# A nanobody against SRC2, swap by swap

The starting design was a 124-residue nanobody (VHH) set against a site made mostly of loops on the rosid protein SRC2. Every structure and every effect on binding described here was computed, and none was measured.

The target sequence, possibly a single domain of the protein: MEQRTLKLKLISAKDLKDVNFISKMDVYAVVSLQGDDSHGKQKTKTKVAKDCGTHPTWNFPMKFTLDELLLNRLSLEFKLVCDRSLGDKDIGQVVVPVKELFDSVAAAAADPNSMKFIAYQVRKPSGKPKGELHFSYKFGDKVPFPVTAARREGL

The starting nanobody: QVQLQESGGGLVQPGGSLRLSCAASGRASDNYEDGWFRQAPGKGREFVASIFYDDGDTDYTDSVKGRFTISRDNAKNTMYLQMNNLKPEDTATYYCARKVIRTGKDSDDSKIHWGQGTQVTVSS

Computed backbone of the complex, before any changes:
Amino acid sequence: MEQRTLKLKLISAKDLKDVNFISKMDVYAVVSLQGDDSHGKQKTKTKVAKDCGTHPTWNFPMKFTLDELLLNRLSLEFKLVCDRSLGDKDIGQVVVPVKELFDSVAAAAADPNSMKFIAYQVRKPSGKPKGELHFSYKFGDKVPFPVTAARREGL
Amino acid sequence: QVQLQESGGGLVQPGGSLRLSCAASGRASDNYEDGWFRQAPGKGREFVASIFYDDGDTDYTDSVKGRFTISRDNAKNTMYLQMNNLKPEDTATYYCARKVIRTGKDSDDSKIHWGQGTQVTVSS
Repeated sequence: MEQRTLKLKLISAKDLKDVNFISKMDVYAVVSLQGDDSHGKQKTKTKVAKDCGTHPTWNFPMKFTLDELLLNRLSLEFKLVCDRSLGDKDIGQVVVPVKELFDSVAAAAADPNSMKFIAYQVRKPSGKPKGELHFSYKFGDKVPFPVTAARREGL
Repeated sequence: QVQLQESGGGLVQPGGSLRLSCAASGRASDNYEDGWFRQAPGKGREFVASIFYDDGDTDYTDSVKGRFTISRDNAKNTMYLQMNNLKPEDTATYYCARKVIRTGKDSDDSKIHWGQGTQVTVSS
């Protein structure tokens, strides 16, 4: 089995749906790796961007460990949530296939030591578009899987 | 400037229905949310319902879910609140509001425009 680290910085969003009528929104994001539910969950919650309205900024670093065998099945889910005392409310989400991020870096012939910046359209719970999510990311090197030499010699 | 005019309030028996209207005039915008608020005597103004301009997304306070319906007629620039199965605790002055969001480069700015209110009284 080969593993690869995905390093991601969730930078900001803009032009979100305003789910608060009177007060400015306080907004956080929940970012989760989907597509490998049988081997554990990888989920990260950002700090709350207080009083940000429709333009939260987090600059929040996070990491995910990817199973290379599952690369075509993996996706990142970014849920944007308004923090409210009477109960949190969903603002929208972005779902990104991990293979799309991987192919985008490969096509650009990018410096492997630098982060790639990208923006995705936010989808409201209705499915309609409103706002953009901005993040940067890079893939780490593959971690070679140890091979048991005694078994290999017996074959 | 946006100007808002409510109508359709009145006196009704418990279990009855009313339809509130809010006609908007003034400058068009494509980034706003319309809503209804209410205020009973001696209480703060409370959120009732809202509808988003571009997709018709709605939200309701828990006490009115299933009984009240917000809708919008874009051709008439008018929103409505259909109130069914009215209860004495729905008695209040009802205000329509429009929140207009002006998006800047790195921030937003918003302004709330209020109507003058219409009285709804639910009593036997």

Residues are numbered sequentially along each chain, not by an antibody scheme. In the starting model, the nanobody surrounded the target's F21 with E33 of CDR1, F37 of the framework, S50 of CDR2, and A97, K99 and I112 of CDR3. Its K99 also formed a salt bridge with target D18 and hydrogen bonds to the backbone of N20 and F21. Three CDR2 aspartates, D55, D57 and D59, paired with the target's K124, K17 and K89, respectively.

Each mutant was made from the best design so far, called the template, and compared with it.

## 1. D34K and A97E

The mutant combining D34K in CDR1 with A97E in CDR3 scored far below the starting design. Binder A97 had rested against target F21, which D34 only grazed, and the mutant had no reliable pose. A carboxylate beside an aromatic ring may have been costly to bury, but the charge reversal at position 34 could also have been responsible.

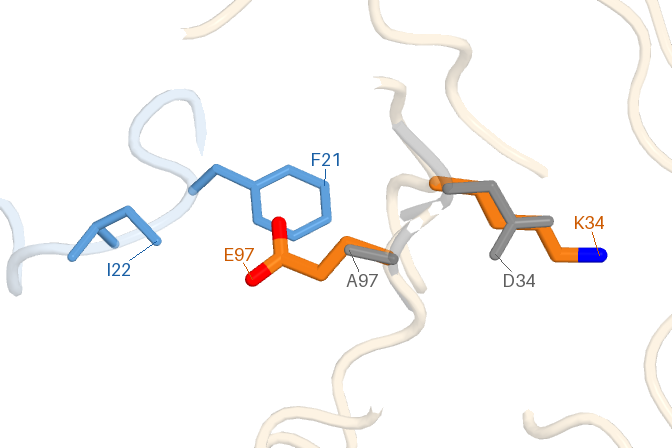
A97E and D34K laid onto the earlier pose near target F21 and I22, with old side chains in gray, new ones in orange and target residues in blue. These views use one predicted model apiece and draw its polar contacts as dashes; a bond that most other predictions lack is treated as absent in the text.

## 2. D57H and D106Q

With D57H in CDR2 and D106Q in CDR3, the nanobody was predicted to bind far more weakly. Its D57 had formed a salt bridge with target K17, whereas D106 merely brushed target H55. The mutant could not be placed with confidence. Loss of an acid facing K17 seemed the likelier cause, although the swaps were not separated.

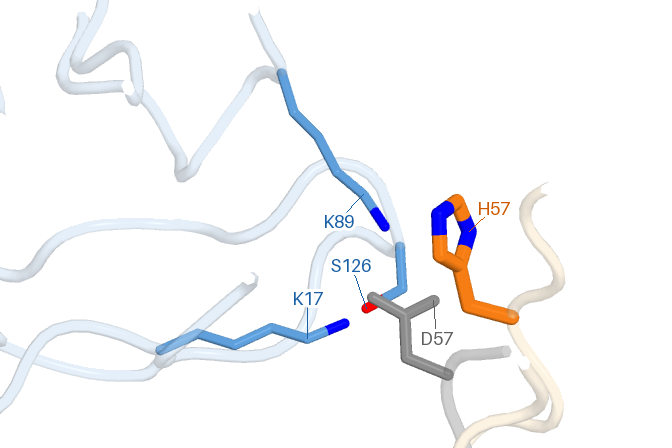
D57H with target K17, K89 and S126.

## 3. N31D

The CDR1 swap N31D scored above the starting design, and this mutant became the template. N31 had lightly touched the target's D15 and K130, and D31 held no steady contact, so the position itself did not explain the gain.

The contacts shifted in CDR2 instead. Binder D55 gained a salt bridge to target K17, D57 took over the bridge to target K89 from D59, and a backbone hydrogen bond to target K128 passed from D55 to D54. Extra negative charge may have suited this lysine-rich surface even without a fixed partner.

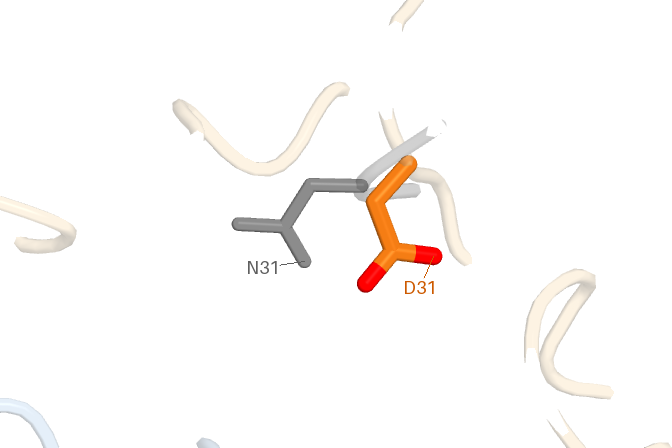
N31D, with the old binder laid onto the new pose and no target residue near enough to draw.

## 4. D57R

Reversing a CDR2 charge with D57R gave a mutant that scored far below the template. D57 had bridged the target's K17 and K89, and no dependable pose emerged with arginine. The swap presumably deprived both lysines of a partner while adding a positive charge beside them, with no new acid to compensate.

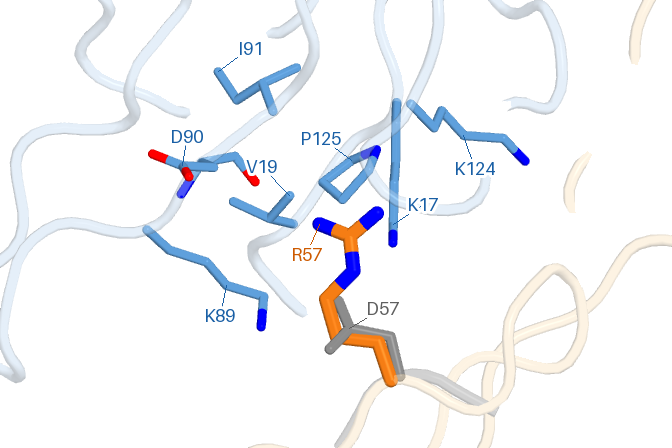
D57R laid onto the earlier pose, among target residues including K17, K89, D90 and K124.

## 5. A97Y

The CDR3 mutant A97Y was predicted to bind much more weakly. Alanine's methyl group had lain against target F21, and with tyrosine the pose became uncertain. A second ring probably crowded the space that F21 occupied. Together with the mutant containing A97E, this suggested that position 97 had little room to spare.

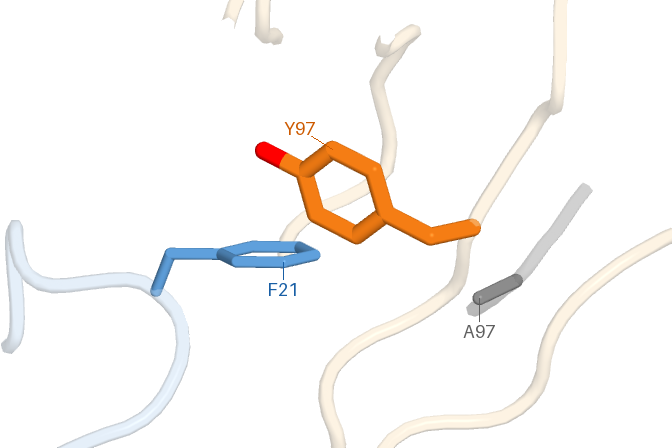
A97Y beside target F21.

## 6. D57E and K105R

Two swaps that preserved charge, D57E in CDR2 and K105R in CDR3, together scored far below the template. Binder E57 kept the salt bridge to target K17 but lost the one to K89. K105 had skimmed the target's K14, D15 and H55, and R105 skimmed only H55. Glutamate's extra methylene may have left the carboxylate poorly placed to serve two lysines, though a cost from K105R could not be excluded.

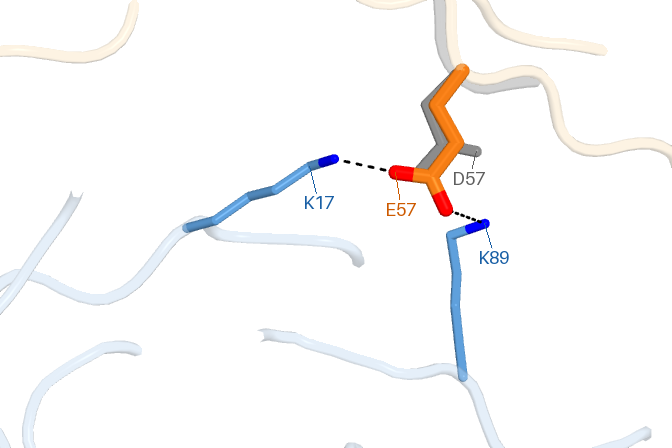
D57E with target K17 and K89.

## 7. E33Y

Predicted binding was far weaker after the CDR1 swap E33Y. The glutamate had leaned on target F21, while the tyrosine lay against V19, N20 and F21 and hydrogen-bonded to the V19 backbone. These added contacts did not account for the loss. One possibility was that fitting a large, rigid ring against this target loop strained the surrounding interface.

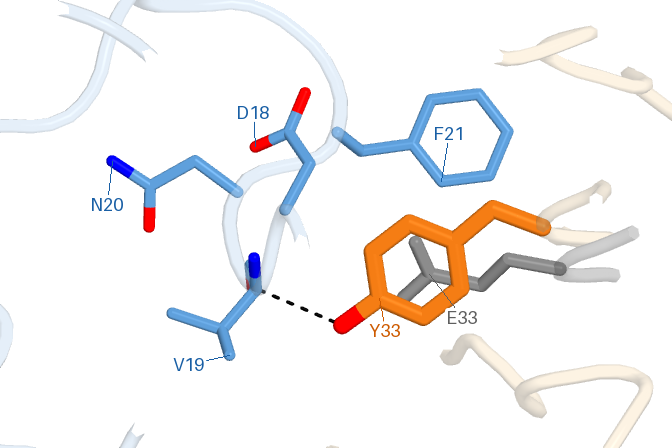
E33Y beside target D18, V19, N20 and F21.

## 8. I112L

The mutant carrying I112L in CDR3 scored below the template. Both isomers touched target F21. Elsewhere, binder F52 gained contact with target V19, while framework residue W114 lost contact with target I22. Moving the side chain's branch point may have disturbed the neighbouring packing even though its hydrophobic character was kept.

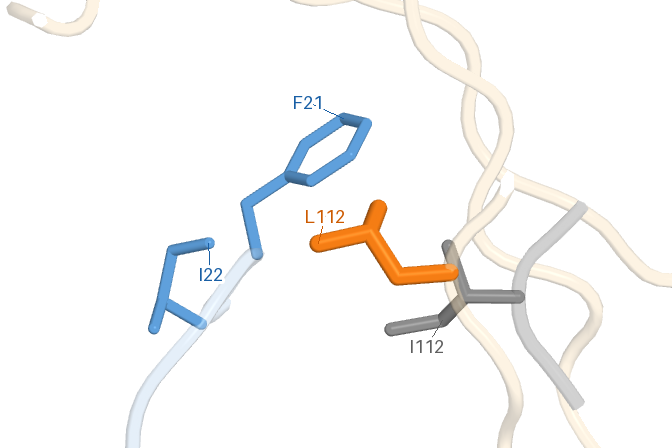
I112L with target F21 and I22.

## 9. D108T

D108T, in CDR3, scored about level with the template and was not kept. The aspartate had hydrogen-bonded to target T54, and the threonine instead rested against target K24. Either the two contacts were of similar worth or neither contributed much.

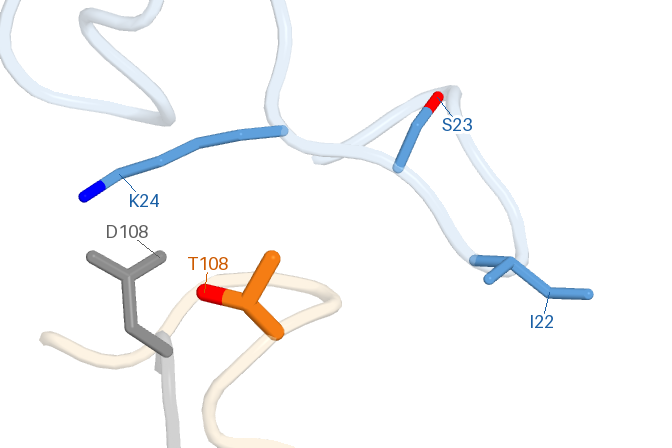
D108T near target I22, S23 and K24, with the old binder laid onto the new pose.

## 10. D106R

The CDR3 charge reversal D106R left predicted binding essentially unchanged and was not carried forward. D106 had no steady partner in the template. R106 lay against target H55 and hydrogen-bonded to it, while binder D59 came into contact with target K89. An exposed hydrogen bond often gains little over the bonds to water that it replaces, which may have been the case here.

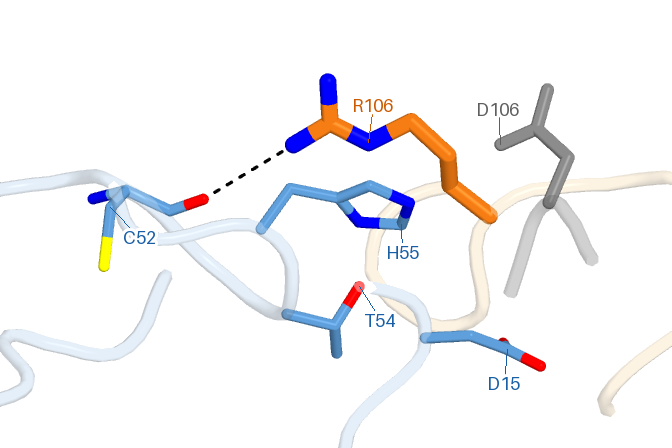
D106R with target D15, C52, T54 and H55.

## 11. F52D and D57R

The CDR2 double mutant F52D and D57R was predicted to bind more tightly and became the template. Where F52 had only rested against target K17, D52 formed a salt bridge with it. R57 gave up the aspartate's bridges to target K17 and K89, lay along K89 despite their like charges, and hydrogen-bonded to the backbone of target D90.

Around them, binder D59 regained its bridge to target K89, and D55 lost its bridge to K17. Binder D54 exchanged its backbone hydrogen bond to target K128 for a hydrogen bond to S126.

D57R alone had scored far below the same template, so its effect depended on position 52. Plausibly, with D52 serving K17 and D59 serving K89, position 57 no longer had to be acidic. F52D was never tried alone, which left open whether the arginine helped or was merely tolerated.

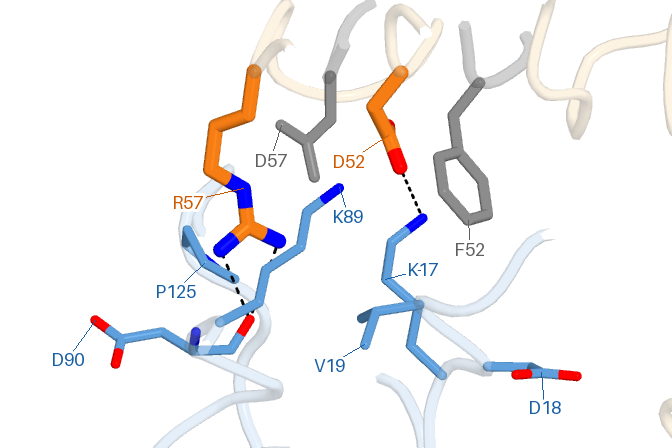
F52D and D57R among target residues including K17, V19, K89 and D90.

## 12. E33L

With E33L in CDR1, the mutant scored above the template and replaced it. Leucine kept the contact with target F21 and added one with V19. Elsewhere, binder D31 gained a salt bridge to target K17, I101 settled against that lysine, and R102 made a backbone hydrogen bond to target K130.

A medium-sized aliphatic side chain probably suited the nonpolar V19 and F21 better than a carboxylate did. Tyrosine had also reached V19, albeit in an earlier template, so size and shape appeared to matter more than reach.

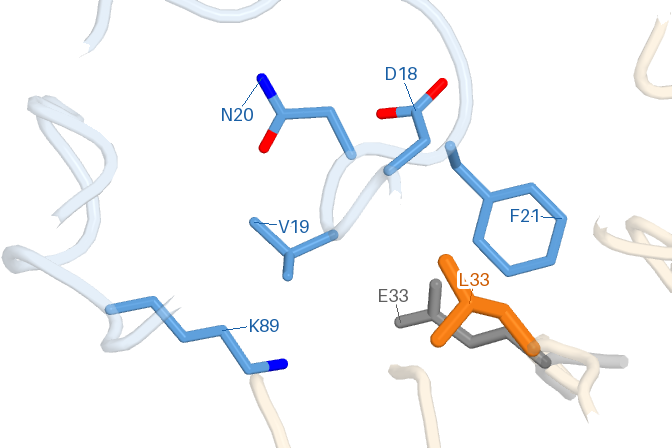
E33L beside target D18, V19, N20, F21 and K89.

## 13. D31Y and D54S

Pairing D31Y in CDR1 with D54S in CDR2 produced a mutant predicted to bind far more weakly. In the template, D31 bridged the target's K17 and K124, while D54 bridged K124 and K128 and hydrogen-bonded to S126. Without the two acids, no trustworthy pose was found. Lost charge pairing was a likely cause, but the share of each swap was unknown.

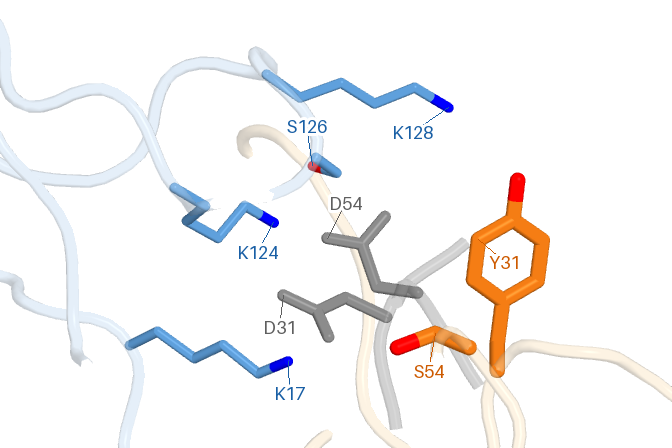
D31Y and D54S with target K17, K124, S126 and K128.

## 14. R57Y and R98W

The mutant with R57Y in CDR2 and R98W in CDR3 scored far below the template. Y57 still lay against target K89 but lacked the hydrogen bond to the D90 backbone, and the salt bridge to K89 passed from binder D59 to D52. Position 98 only grazed target F21 before and after. Any relief of like-charge repulsion was apparently outweighed, whether by the altered CDR2 contacts or by the tryptophan's bulk in CDR3.

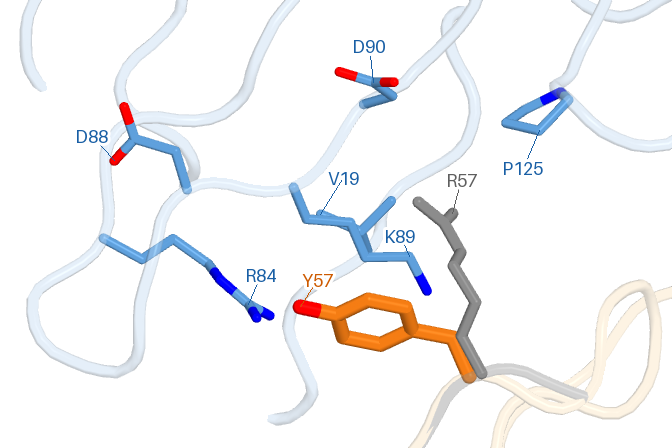
R57Y among target residues including R84, D88, K89 and D90.

## 15. S107N

The CDR3 swap S107N made no appreciable difference to predicted binding, and the template stood. Serine had faintly touched the target's D15 and T54, and asparagine found no lasting partner. Those light contacts seemed dispensable.

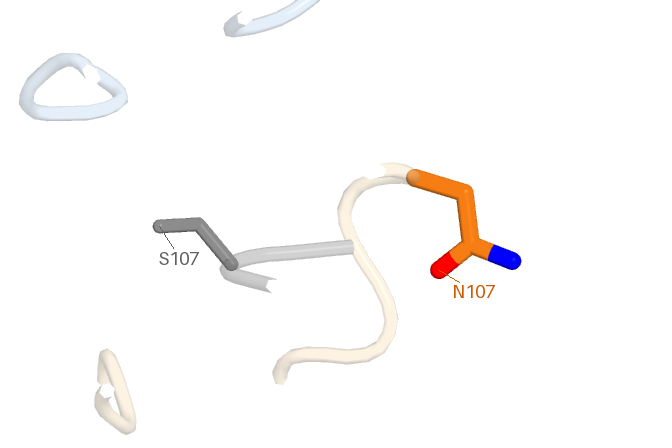
S107N, with the old binder laid onto the new pose and no target residue close enough to show.

## 16. T103S

T103S, also in CDR3, scored on a par with the template and was set aside. Threonine and serine each just brushed target K130, so the deleted methyl group had probably done little at the interface.

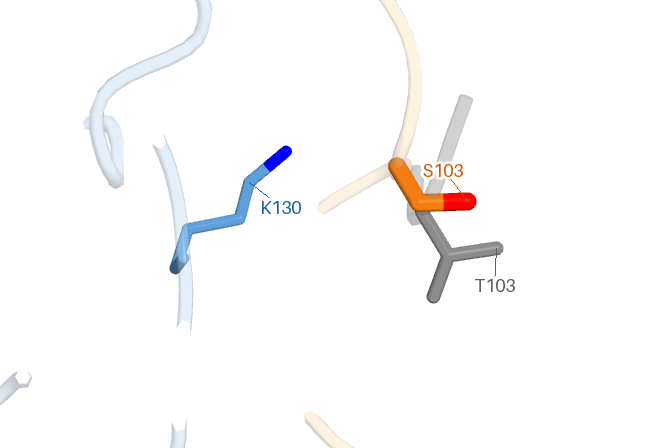
T103S near target K130.

## 17. S107E

Given S107E in CDR3, the nanobody was predicted to bind about as tightly as before, and the swap was not adopted. Glutamate lost serine's slight contacts with target D15 and T54 and made no steady ones. Added negative charge thus did not appear to help everywhere on the binder.

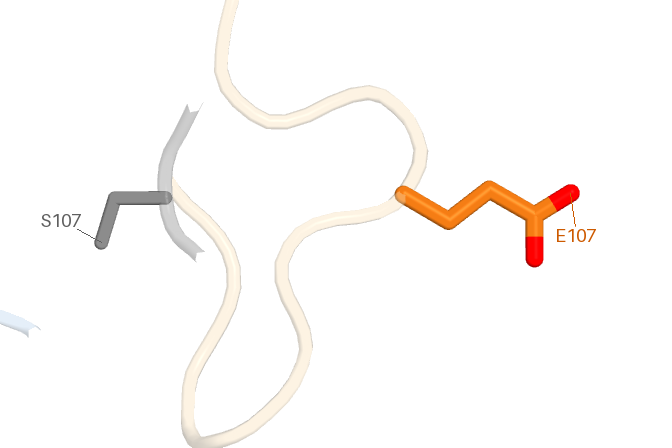
S107E, with the old binder laid onto the new pose and no target residue within drawing range.

## The resulting design and what the target favored

The best design was mutant 12, which carried N31D, E33L, F52D and D57R. It scored far above the starting design, and its interface was predicted with confidence.

Its sequence: QVQLQESGGGLVQPGGSLRLSCAASGRASDDYLDGWFRQAPGKGREFVASIDYDDGRTDYTDSVKGRFTISRDNAKNTMYLQMNNLKPEDTATYYCARKVIRTGKDSDDSKIHWGQGTQVTVSS

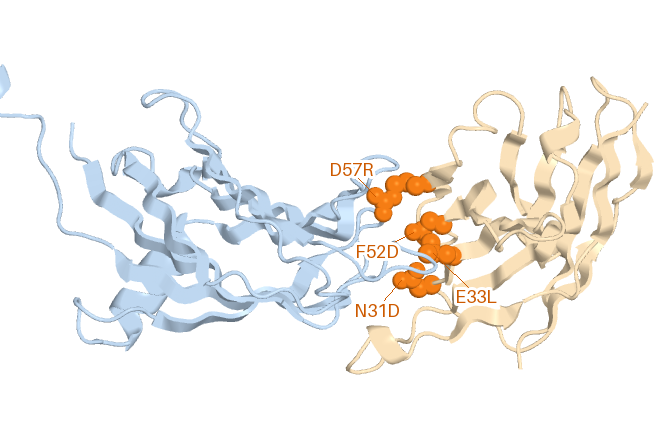
The whole final complex, with the target in pale blue, the binder in pale orange and the side chains that differ from the start as orange spheres.

The predictions favored a close, largely nonpolar fit around the target's F21 and its neighbours V19 and I22. Binder L33, F37, S50, A97 and I112 supplied it, while K99 held target D18 and the adjoining backbone. Among the residues tried, the preference was for leucine at 33, a small side chain at 97 and isoleucine at 112.

They also favored well-placed acids facing the target's basic residues: binder D31 for K17 and K124, D52 for K17, D54 for K124 and K128, and D59 for R84 and K89. Binder position 57 did best as aspartate while 52 was phenylalanine, and it accepted arginine once 52 supplied an acid.

The changes to avoid, by these predictions, were tyrosine at binder position 33 or 97 and removal of a lysine's acidic partner without a replacement nearby. Single swaps at CDR3 positions 103, 106, 107 and 108 changed little, even when they made new contacts.